Residue-by-residue changes at the interface between a nanobody and a DUF302 domain-containing protein

The binder covers a continuous patch of the target made from one face of a helix, the loop that follows it, and the exposed side of a neighboring sheet. The patch is largely greasy, with charged and polar residues at its edges. The target is a DUF302 domain-containing protein from Actinomycetota, and the binder is a single-domain antibody (nanobody). Everything said here about structure and binding is computed, not measured.

Target sequence: MEYSYRRVATNGFERIREAIEREVPLHGFAVAGVHDLQATLAAKGFPIQPLCIYELVLDSELSGQDGIALLTPCRLHVYVEEGEVWVGAIRPTLMALMFPEARIEVLASKVEERVVGLVDSAVA

Starting binder sequence: QVQLQESGGGLVQAGGSLRLSCAASGRTYILDFLGWFRQAPGKEREFVAAINVVLGTTNYADSVKGRFTISRDNAKNTVYLQMNSLKPEDTAVYYCAAVELLSSGDVEFYWGQGTQVTVSS

Here is the predicted structure of the unmutated complex.
């Protein structure tokens, strides 16, 4: 089982961030936080390649369902690896696997469909 | 909340190799990066190498690229620094570092006590 879903982008890092910010609400999410780790770590003498983390929460459609706290916030990563821009996230269905007694398989699959759709749209 | 313990330092001749280890314990699931800084006498602590524990991506200081390799053993919460082609300029105390991303967007660093690496001519 692959624990994350990621796709390589053909646009530059800042263009992909703009695409993510446009696409997030279209896929049933809202941005709860944005962390530019490259800037933050550079200020403390820790150089890394570009990395930005979006903390995403679900809109009201799914946010009230039992077990949702195990699936949110979702972290979406935009980063550079070996000169390529990537967009990726840990699969929500991993949480269903790790917490079988929570019985969140259907809910996790619904959230994952939204995450996959968001990633695919952002890199398109 | 996180404790870091370095090992593997020592004396080595120029051109030699050494492998440092750093074992992380405590609330290690909160960490975003594990890595290494170093400090030579009279100089500021400087970045050496790091690995992102979520993404697996690595970053290196220009002075060590091609000579040092960082890796991680997830099962043991241990990060390694393989140091090849060592130079006298690499002589320093090497510190394991861990980084936690806070909800504020700031970061918190955790430090080991350091291990001495000495490279003789």
């Amino acid at each position: 089982m692959e624990y994350s879903y990621r796709r390589v982008a053909t646009n530059g890092f800042e263009r992909i961030r703009e695409a993510i910010e446009r696409e997030v609400p279209l896929h049933g999410f809202a941005v709860a936080g944005v962390h530019d780790l490259q800037a933050t770590l550079a200020a403390k003498g820790f150089p890394i390649q570009p990395l930005c983390i979006y903390e995403l929460v679900l809109d009201s459609e799914l946010s009230g369902q039992d077990g949702i706290a195990l699936l949110t916030p979702c972290r979406l990563h935009v980063y550079v690896e070996e000169g390529e821009v990537w967009v990726g996230a840990i699969r929500p269905t991993l949480m269903a696997l790790m917490f079988p007694e929570a019985r969140i398989e259907v809910l996790a699959s619904k959230v994952e469909e939204r995450v996959v759709g968001l990633v695919d749209s952002a890199v398109a | 909340q996180v404790q870091l313990q370095e090992s593997g330092g020592g004396l080595v001749q120029a051109g030699g190799s050494l492998r440092l280890s750093c074992a992380a314990s405590g609330r290690t699931y909160i960490l975003d990066f594990l890595g290494w800084f170093r400090q030579a006498p009279g100089k500021e602590r400087e970045f050496v190498a790091a690995i992102n524990v979520v993404l697996g991506t690595t970053n290196y200081a220009d002075s060590v690229k091609g000579r040092f390799t960082i890796s991680r053993d997830n099962a043991k919460n241990t990060v390694y620094l393989q140091m090849n082609s060592l130079k006298p300029e690499d002589t320093a105390v090497y510190y394991c570092a861990a980084v936690e991303l806070l909800s504020s967007g700031d970061v918190e660093f955790y430090w080991g006590q350091g291990t001495q690496v000495t490279v003789s001519s």

Numbering is sequential along each chain, not an antibody scheme. In the starting model, binder residues F33, F37, F47, A50, V99 and F109 gathered around target F46. Binder V107 lay against target T40, L41 and K44, and L55 against target L51, H77 and Y79. Two salt bridges flanked this core: binder D32 with target R75, and binder D106 with target K44. In each trial, mutations were made to the best design so far, called the template.

1. Trial 1 combined F33M in CDR1 with S103P in CDR3. F33 packed against target L41, F46 and I48, while S103 only grazed H35. As far as binding the target goes, the pair was predicted to be strongly detrimental, and the template was kept. The model gave no reliable placement for either new residue. Methionine lacks the aromatic ring of phenylalanine, which may have mattered, but the two mutations cannot be separated.

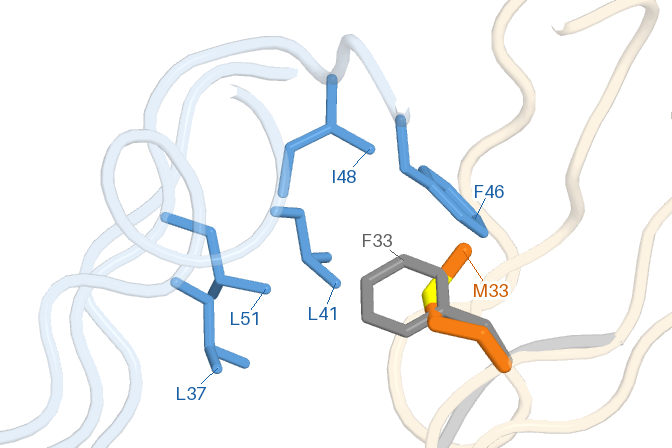
Close-up of F33M laid onto the earlier design's pose, with the old side chain gray, the new one orange, and target residues L37, L41, F46, I48 and L51 blue. In every panel, a dashed line is a polar contact in that particular model; the description keeps to bonds found in a majority of the models.

2. Trial 2 combined L102E and D106N, both in CDR3. L102 lightly touched target H35, and D106 formed the salt bridge with target K44. With both mutations applied, contact with the target was expected to weaken, and the template stayed unchanged. No dependable pose emerged. Asparagine has no charge to pair with K44, a plausible part of the loss, though L102E may have contributed.

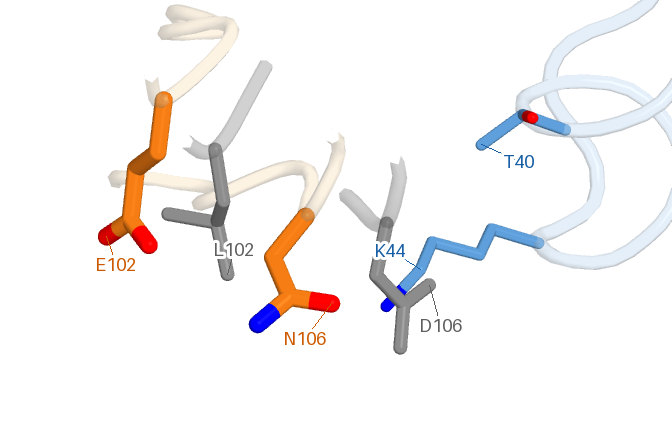
Close-up of D106N and L102E, with target residues T40 and K44.

3. Trial 3 combined L101S and S103Q, again in CDR3. L101 packed against target H35 and L37, and S103 sat at the margin of H35. Bearing both substitutions, the binder was modelled to bind the target far more strongly, and it became the new template. S101 made only slight contact with L37, I53 and R75, and Q103 with H35 and E55. Elsewhere, Y29 gained M95 and F99 and D32 gained I53, while F33 lost L41 and I48 and F37 lost F46. Small, polar side chains may suit the mixed surface near H35 and R75 better than leucine, but the contacts do not account for so large a gain.

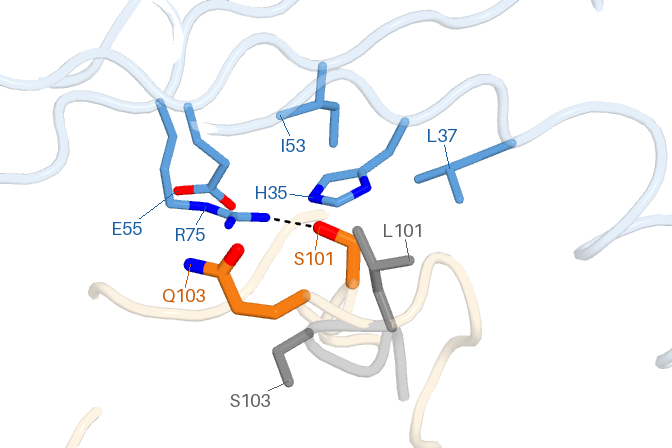
Close-up of L101S and S103Q, with target residues H35, L37, I53, E55 and R75.

4. Trial 4 combined V53T in CDR2 with G105Q in CDR3. V53 packed against target Y3, and G105 lightly touched H35, L37 and T40. What the two mutations did together, basically, was reduce predicted binding by a wide margin, so the template was retained. Neither new residue could be placed with confidence. Glutamine brings bulk where glycine had no side chain, one possible cause, but V53T was not tested apart from it.

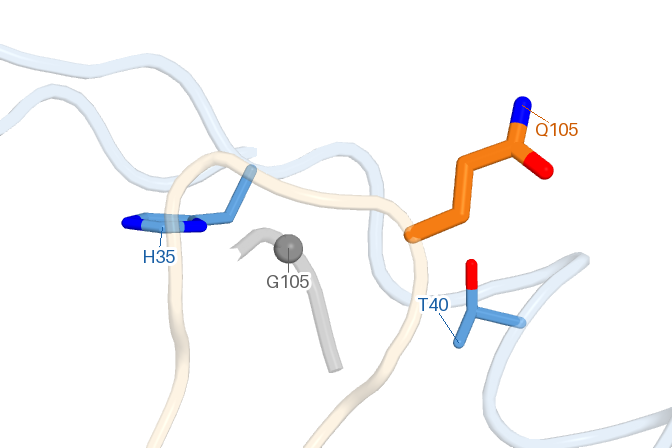
Close-up of G105Q, with target residues H35 and T40.

5. Trial 5 combined L34F in CDR1 with L55W in CDR2. L34 had no steady contact with the target. L55 packed against target H77, Y79, W86, V87 and G88, and its backbone hydrogen-bonded to R6. Following L34F and L55W, the binder was predicted to bind the target more strongly, and both were carried forward. W55 packed across S4, R6, H77, Y79, G88 and A89 and hydrogen-bonded to H77, while F34 only brushed F46. F33 regained L41 and I48, and F37 regained F46; D32 lost its contacts with I53 and H77, and Y29 lost M95. The broad aromatic surface of tryptophan probably helped, though L34F was never isolated.

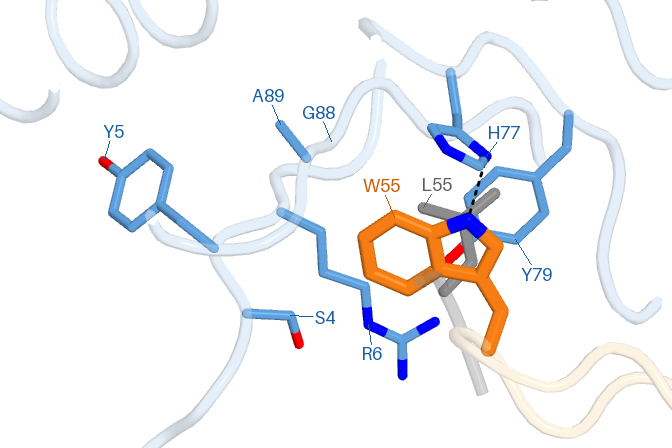
Close-up of L55W, with target residues S4, Y5, R6, H77, Y79, G88 and A89.

6. Trial 6 combined D32N in CDR1 with W55I in CDR2. D32 held the salt bridge with target R75, and W55 made the broad contact described above. As far as binding goes, this combination was predicted to be highly detrimental, and the template did not change. The model settled on no trustworthy pose. The pair removed both a charge and an aromatic ring, and this result alone cannot say which counted.

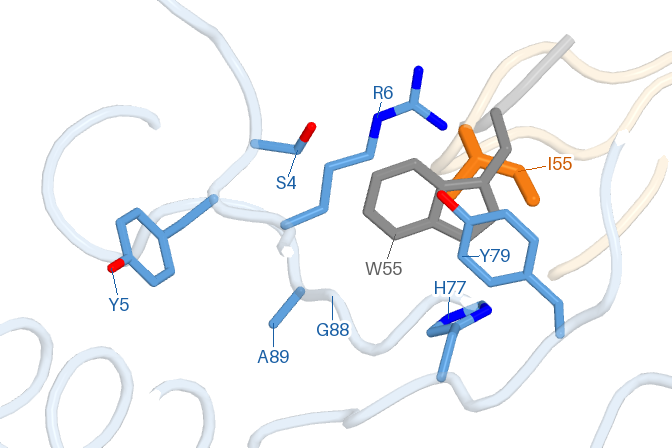
Close-up of W55I made together with D32N, with target residues S4, Y5, R6, H77, Y79, G88 and A89.

7. Trial 7 combined W55I with L102V in CDR3. W55 spanned the strand surface from target S4 to A89, and L102 lightly touched H35. When both were applied, contact with the target was expected to weaken severely, so the template stood. I55 kept only H77 and Y79, losing S4, R6, G88, A89 and the hydrogen bond to H77. V102 gained a backbone hydrogen bond to H35, V54 gained H77 and N74 gained Y3, but V99 lost L41 and Q103 lost its backbone hydrogen bond to H35. The smaller, non-aromatic isoleucine likely covered too little of this surface.

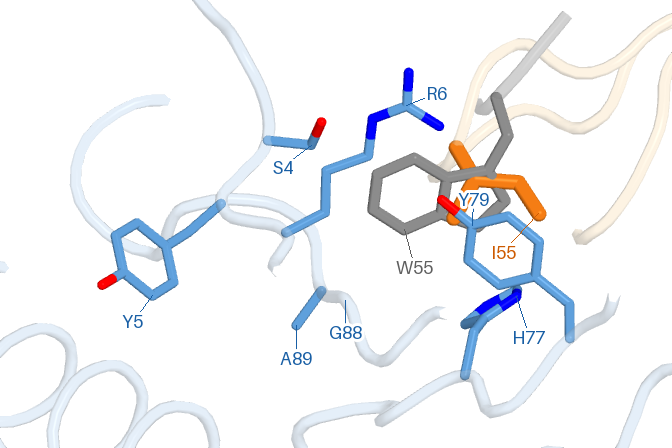
Close-up of W55I made together with L102V, with target residues S4, Y5, R6, H77, Y79, G88 and A89.

8. Trial 8 tested D32N alone. D32 formed the salt bridge with target R75. Bearing D32N, the binder was predicted to bind the target with about the same strength, and the template kept its aspartate. N32 made only slight contact with R75, while the backbone of S101 gained a hydrogen bond to that arginine, which may have offset the lost charge pairing. By itself, then, D32N does not explain the large loss in trial 6.

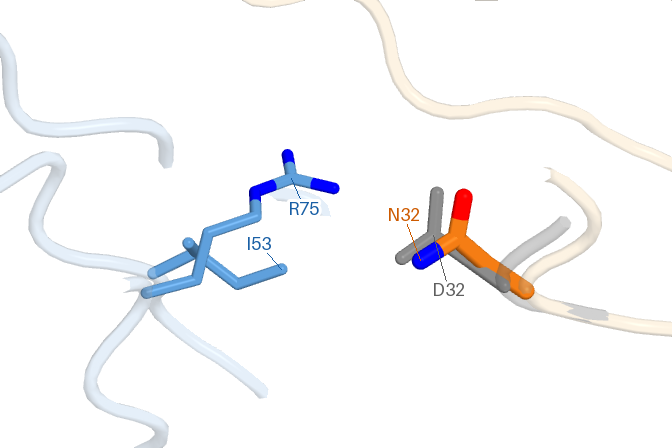
Close-up of D32N, with target residues I53 and R75.

9. Trial 9 combined W55R in CDR2 with G105L in CDR3. W55 packed along the strands and hydrogen-bonded to target H77, and G105 lightly touched H35 and T40. What this pair did, basically, was cut predicted binding heavily, leaving the template in place. No confident arrangement was found for either residue. Arginine is charged and lacks an aromatic ring, and leucine adds bulk at a glycine; either could be responsible.

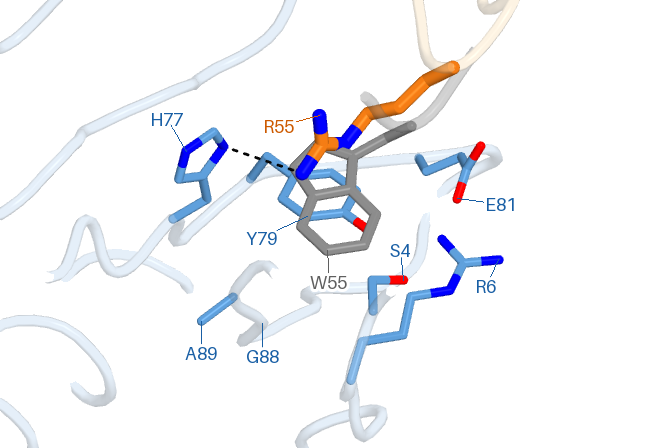
Close-up of W55R, with target residues S4, R6, H77, Y79, E81, G88 and A89.

10. Trial 10 tested F109Y in CDR3. F109 packed against target L41, K44 and F46. Following F109Y, the binder was predicted to bind the target far more weakly, and the mutation was dropped. Y109 kept K44 and F46 but lost L41; V107 also lost K44, and Q103 its backbone hydrogen bond to H35. The added hydroxyl is probably unwelcome in such a greasy setting.

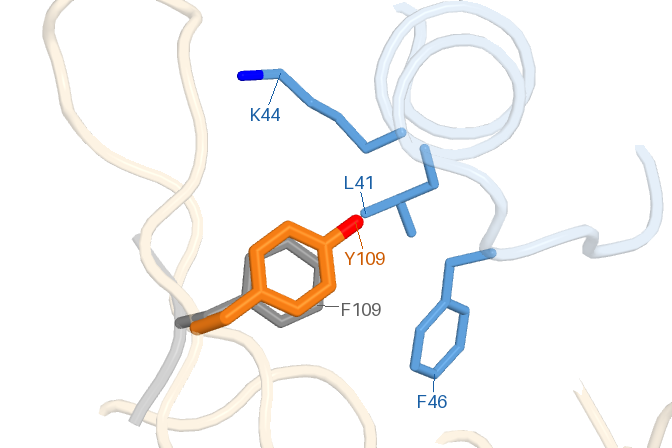
Close-up of F109Y, with target residues L41, K44 and F46.

11. Trial 11 tested G105Y in CDR3. G105 had only light contact with target H35 and T40. As far as binding goes, G105Y was predicted to be strongly detrimental, and glycine was kept. Y105 found no steady contact with the target, and the backbone hydrogen bond from Q103 to H35 disappeared. The large side chain may have disturbed the loop without finding a partner of its own.

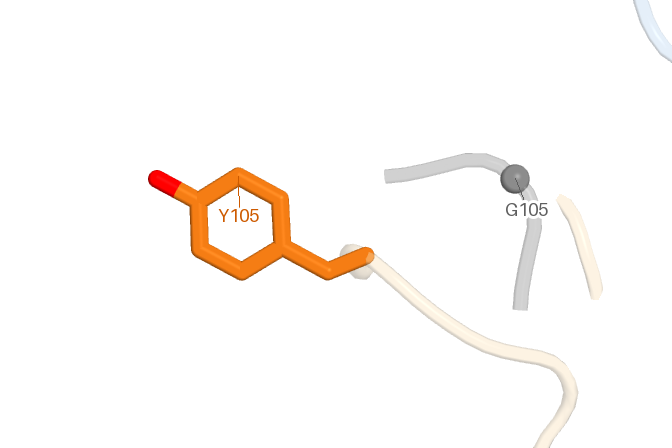
Close-up of G105Y with the old binder laid onto the new pose, where no target residue is close enough to be drawn.

12. Trial 12 tested A50T in CDR2. A50 packed against target F46. With A50T applied, contact with the target was expected to persist at about the same strength, and the template was left alone. T50 still packed against F46, as its modest size would allow. V99 lost L41 and D106 lost its salt bridge with K44, yet the contacts do not show why these losses carried no clear penalty.

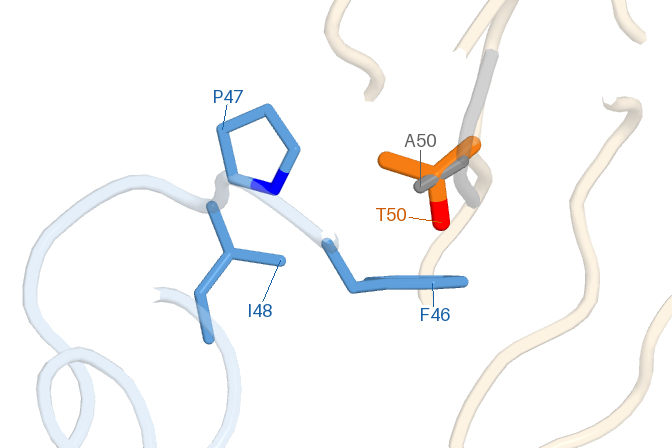
Close-up of A50T, with target residues F46, P47 and I48.

13. Trial 13 tested N59S in CDR2. The side chain of N59 hydrogen-bonded to the backbone of target P47. Bearing N59S, the binder was predicted to bind the target less strongly, and asparagine was retained. S59 kept that hydrogen bond, but Q103 lost its own to H35. Serine's smaller side chain may fill the site less well, though the contacts explain the loss only in part.

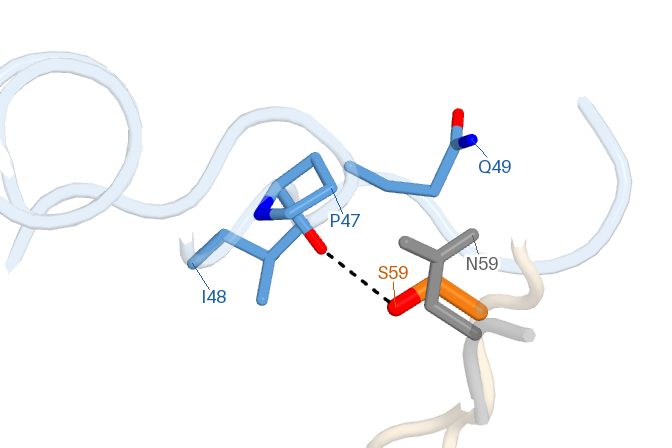
Close-up of N59S, with target residues P47, I48 and Q49.

14. Trial 14 combined V107T and F109Y in CDR3. V107 packed against target T40, L41 and K44, and F109 against L41, K44 and F46. What the two did, basically, was reduce predicted binding by a large amount, and neither was adopted. T107 kept only T40. Y109 hydrogen-bonded to the backbone of T40 and kept L41 and K44, but lost F46. Contacts from T57 to Y79, S101 to L37 and Q103 to H35 were also lost. Added polarity in a greasy region is a likely cause, with the share of V107T unknown.

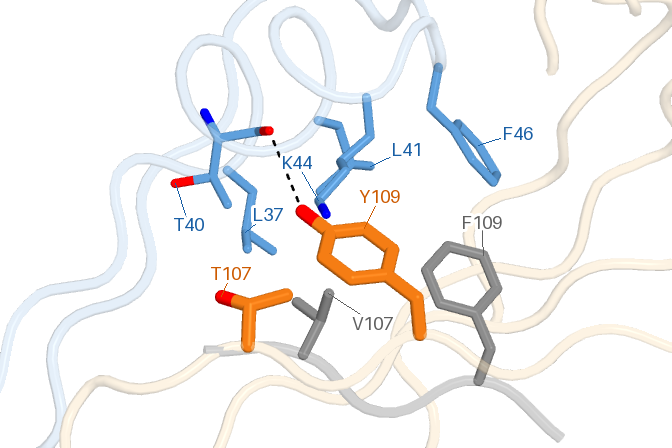
Close-up of F109Y and V107T, with target residues L37, T40, L41, K44 and F46.

15. Trial 15 tested F33E in CDR1. F33 packed against target L41, F46, I48 and L51. Following F33E, the binder was predicted to bind the target more strongly, and glutamate entered the template. E33 kept F46 and I48 but gave up L41 and L51. S101 gained H35 while losing L37 and its hydrogen bond to R75, and T57 lost Y79. The contacts do not explain why a charged side chain was favored here.

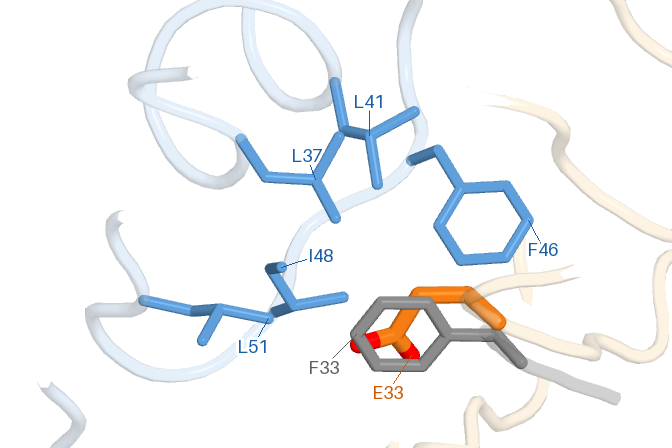
Close-up of F33E, with target residues L37, L41, F46, I48 and L51.

The design from trial 15 was the best overall, and was predicted to bind far more strongly than the starting binder. It carries F33E, L34F, L55W, L101S and S103Q.

Final binder sequence: QVQLQESGGGLVQAGGSLRLSCAASGRTYILDEFGWFRQAPGKEREFVAAINVVWGTTNYADSVKGRFTISRDNAKNTVYLQMNSLKPEDTAVYYCAAVESLQSGDVEFYWGQGTQVTVSS

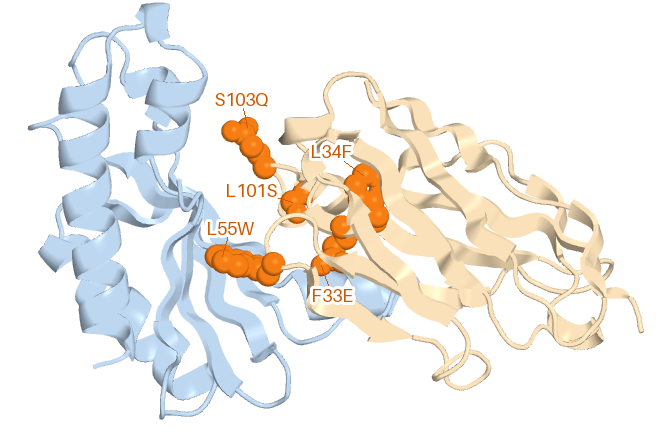
The whole final complex, with the target pale blue, the binder pale orange, and the side chains that differ from the start shown as orange spheres.

What this target wants from a binder

The predictions favor a broad aromatic side chain at binder position 55, where tryptophan lies over target S4, R6, H77, Y79, G88 and A89. Isoleucine and arginine there were always tested with a second mutation, but every such design fell far behind. Position 109 calls for phenylalanine against target L41, K44 and F46; tyrosine, nearly the same shape but more polar, was strongly disfavored even alone. Position 105 is best left as glycine: tyrosine alone was costly, and glutamine and leucine fared as badly in pairs.

Asparagine is preferred over serine at position 59, beside P47. Position 50 needs only a small residue, since alanine and threonine came out about equal against F46. Position 32 tolerates aspartate or asparagine near R75. Position 33 does not require a greasy residue: glutamate surpassed phenylalanine, for reasons the contacts leave open, while methionine was tried only alongside S103P.

Serine at 101 with glutamine at 103 is favored as a pair, and the separate value of L34F is unknown. Valine at 107 fits the greasy helix face, but its replacement was tested only with F109Y. The salt bridge from D106 to K44 is reasonable to keep, though its importance is unsettled. Above all, the predictions advise against shrinking the aromatic at 55, adding a hydroxyl at 109, or placing bulk at 105.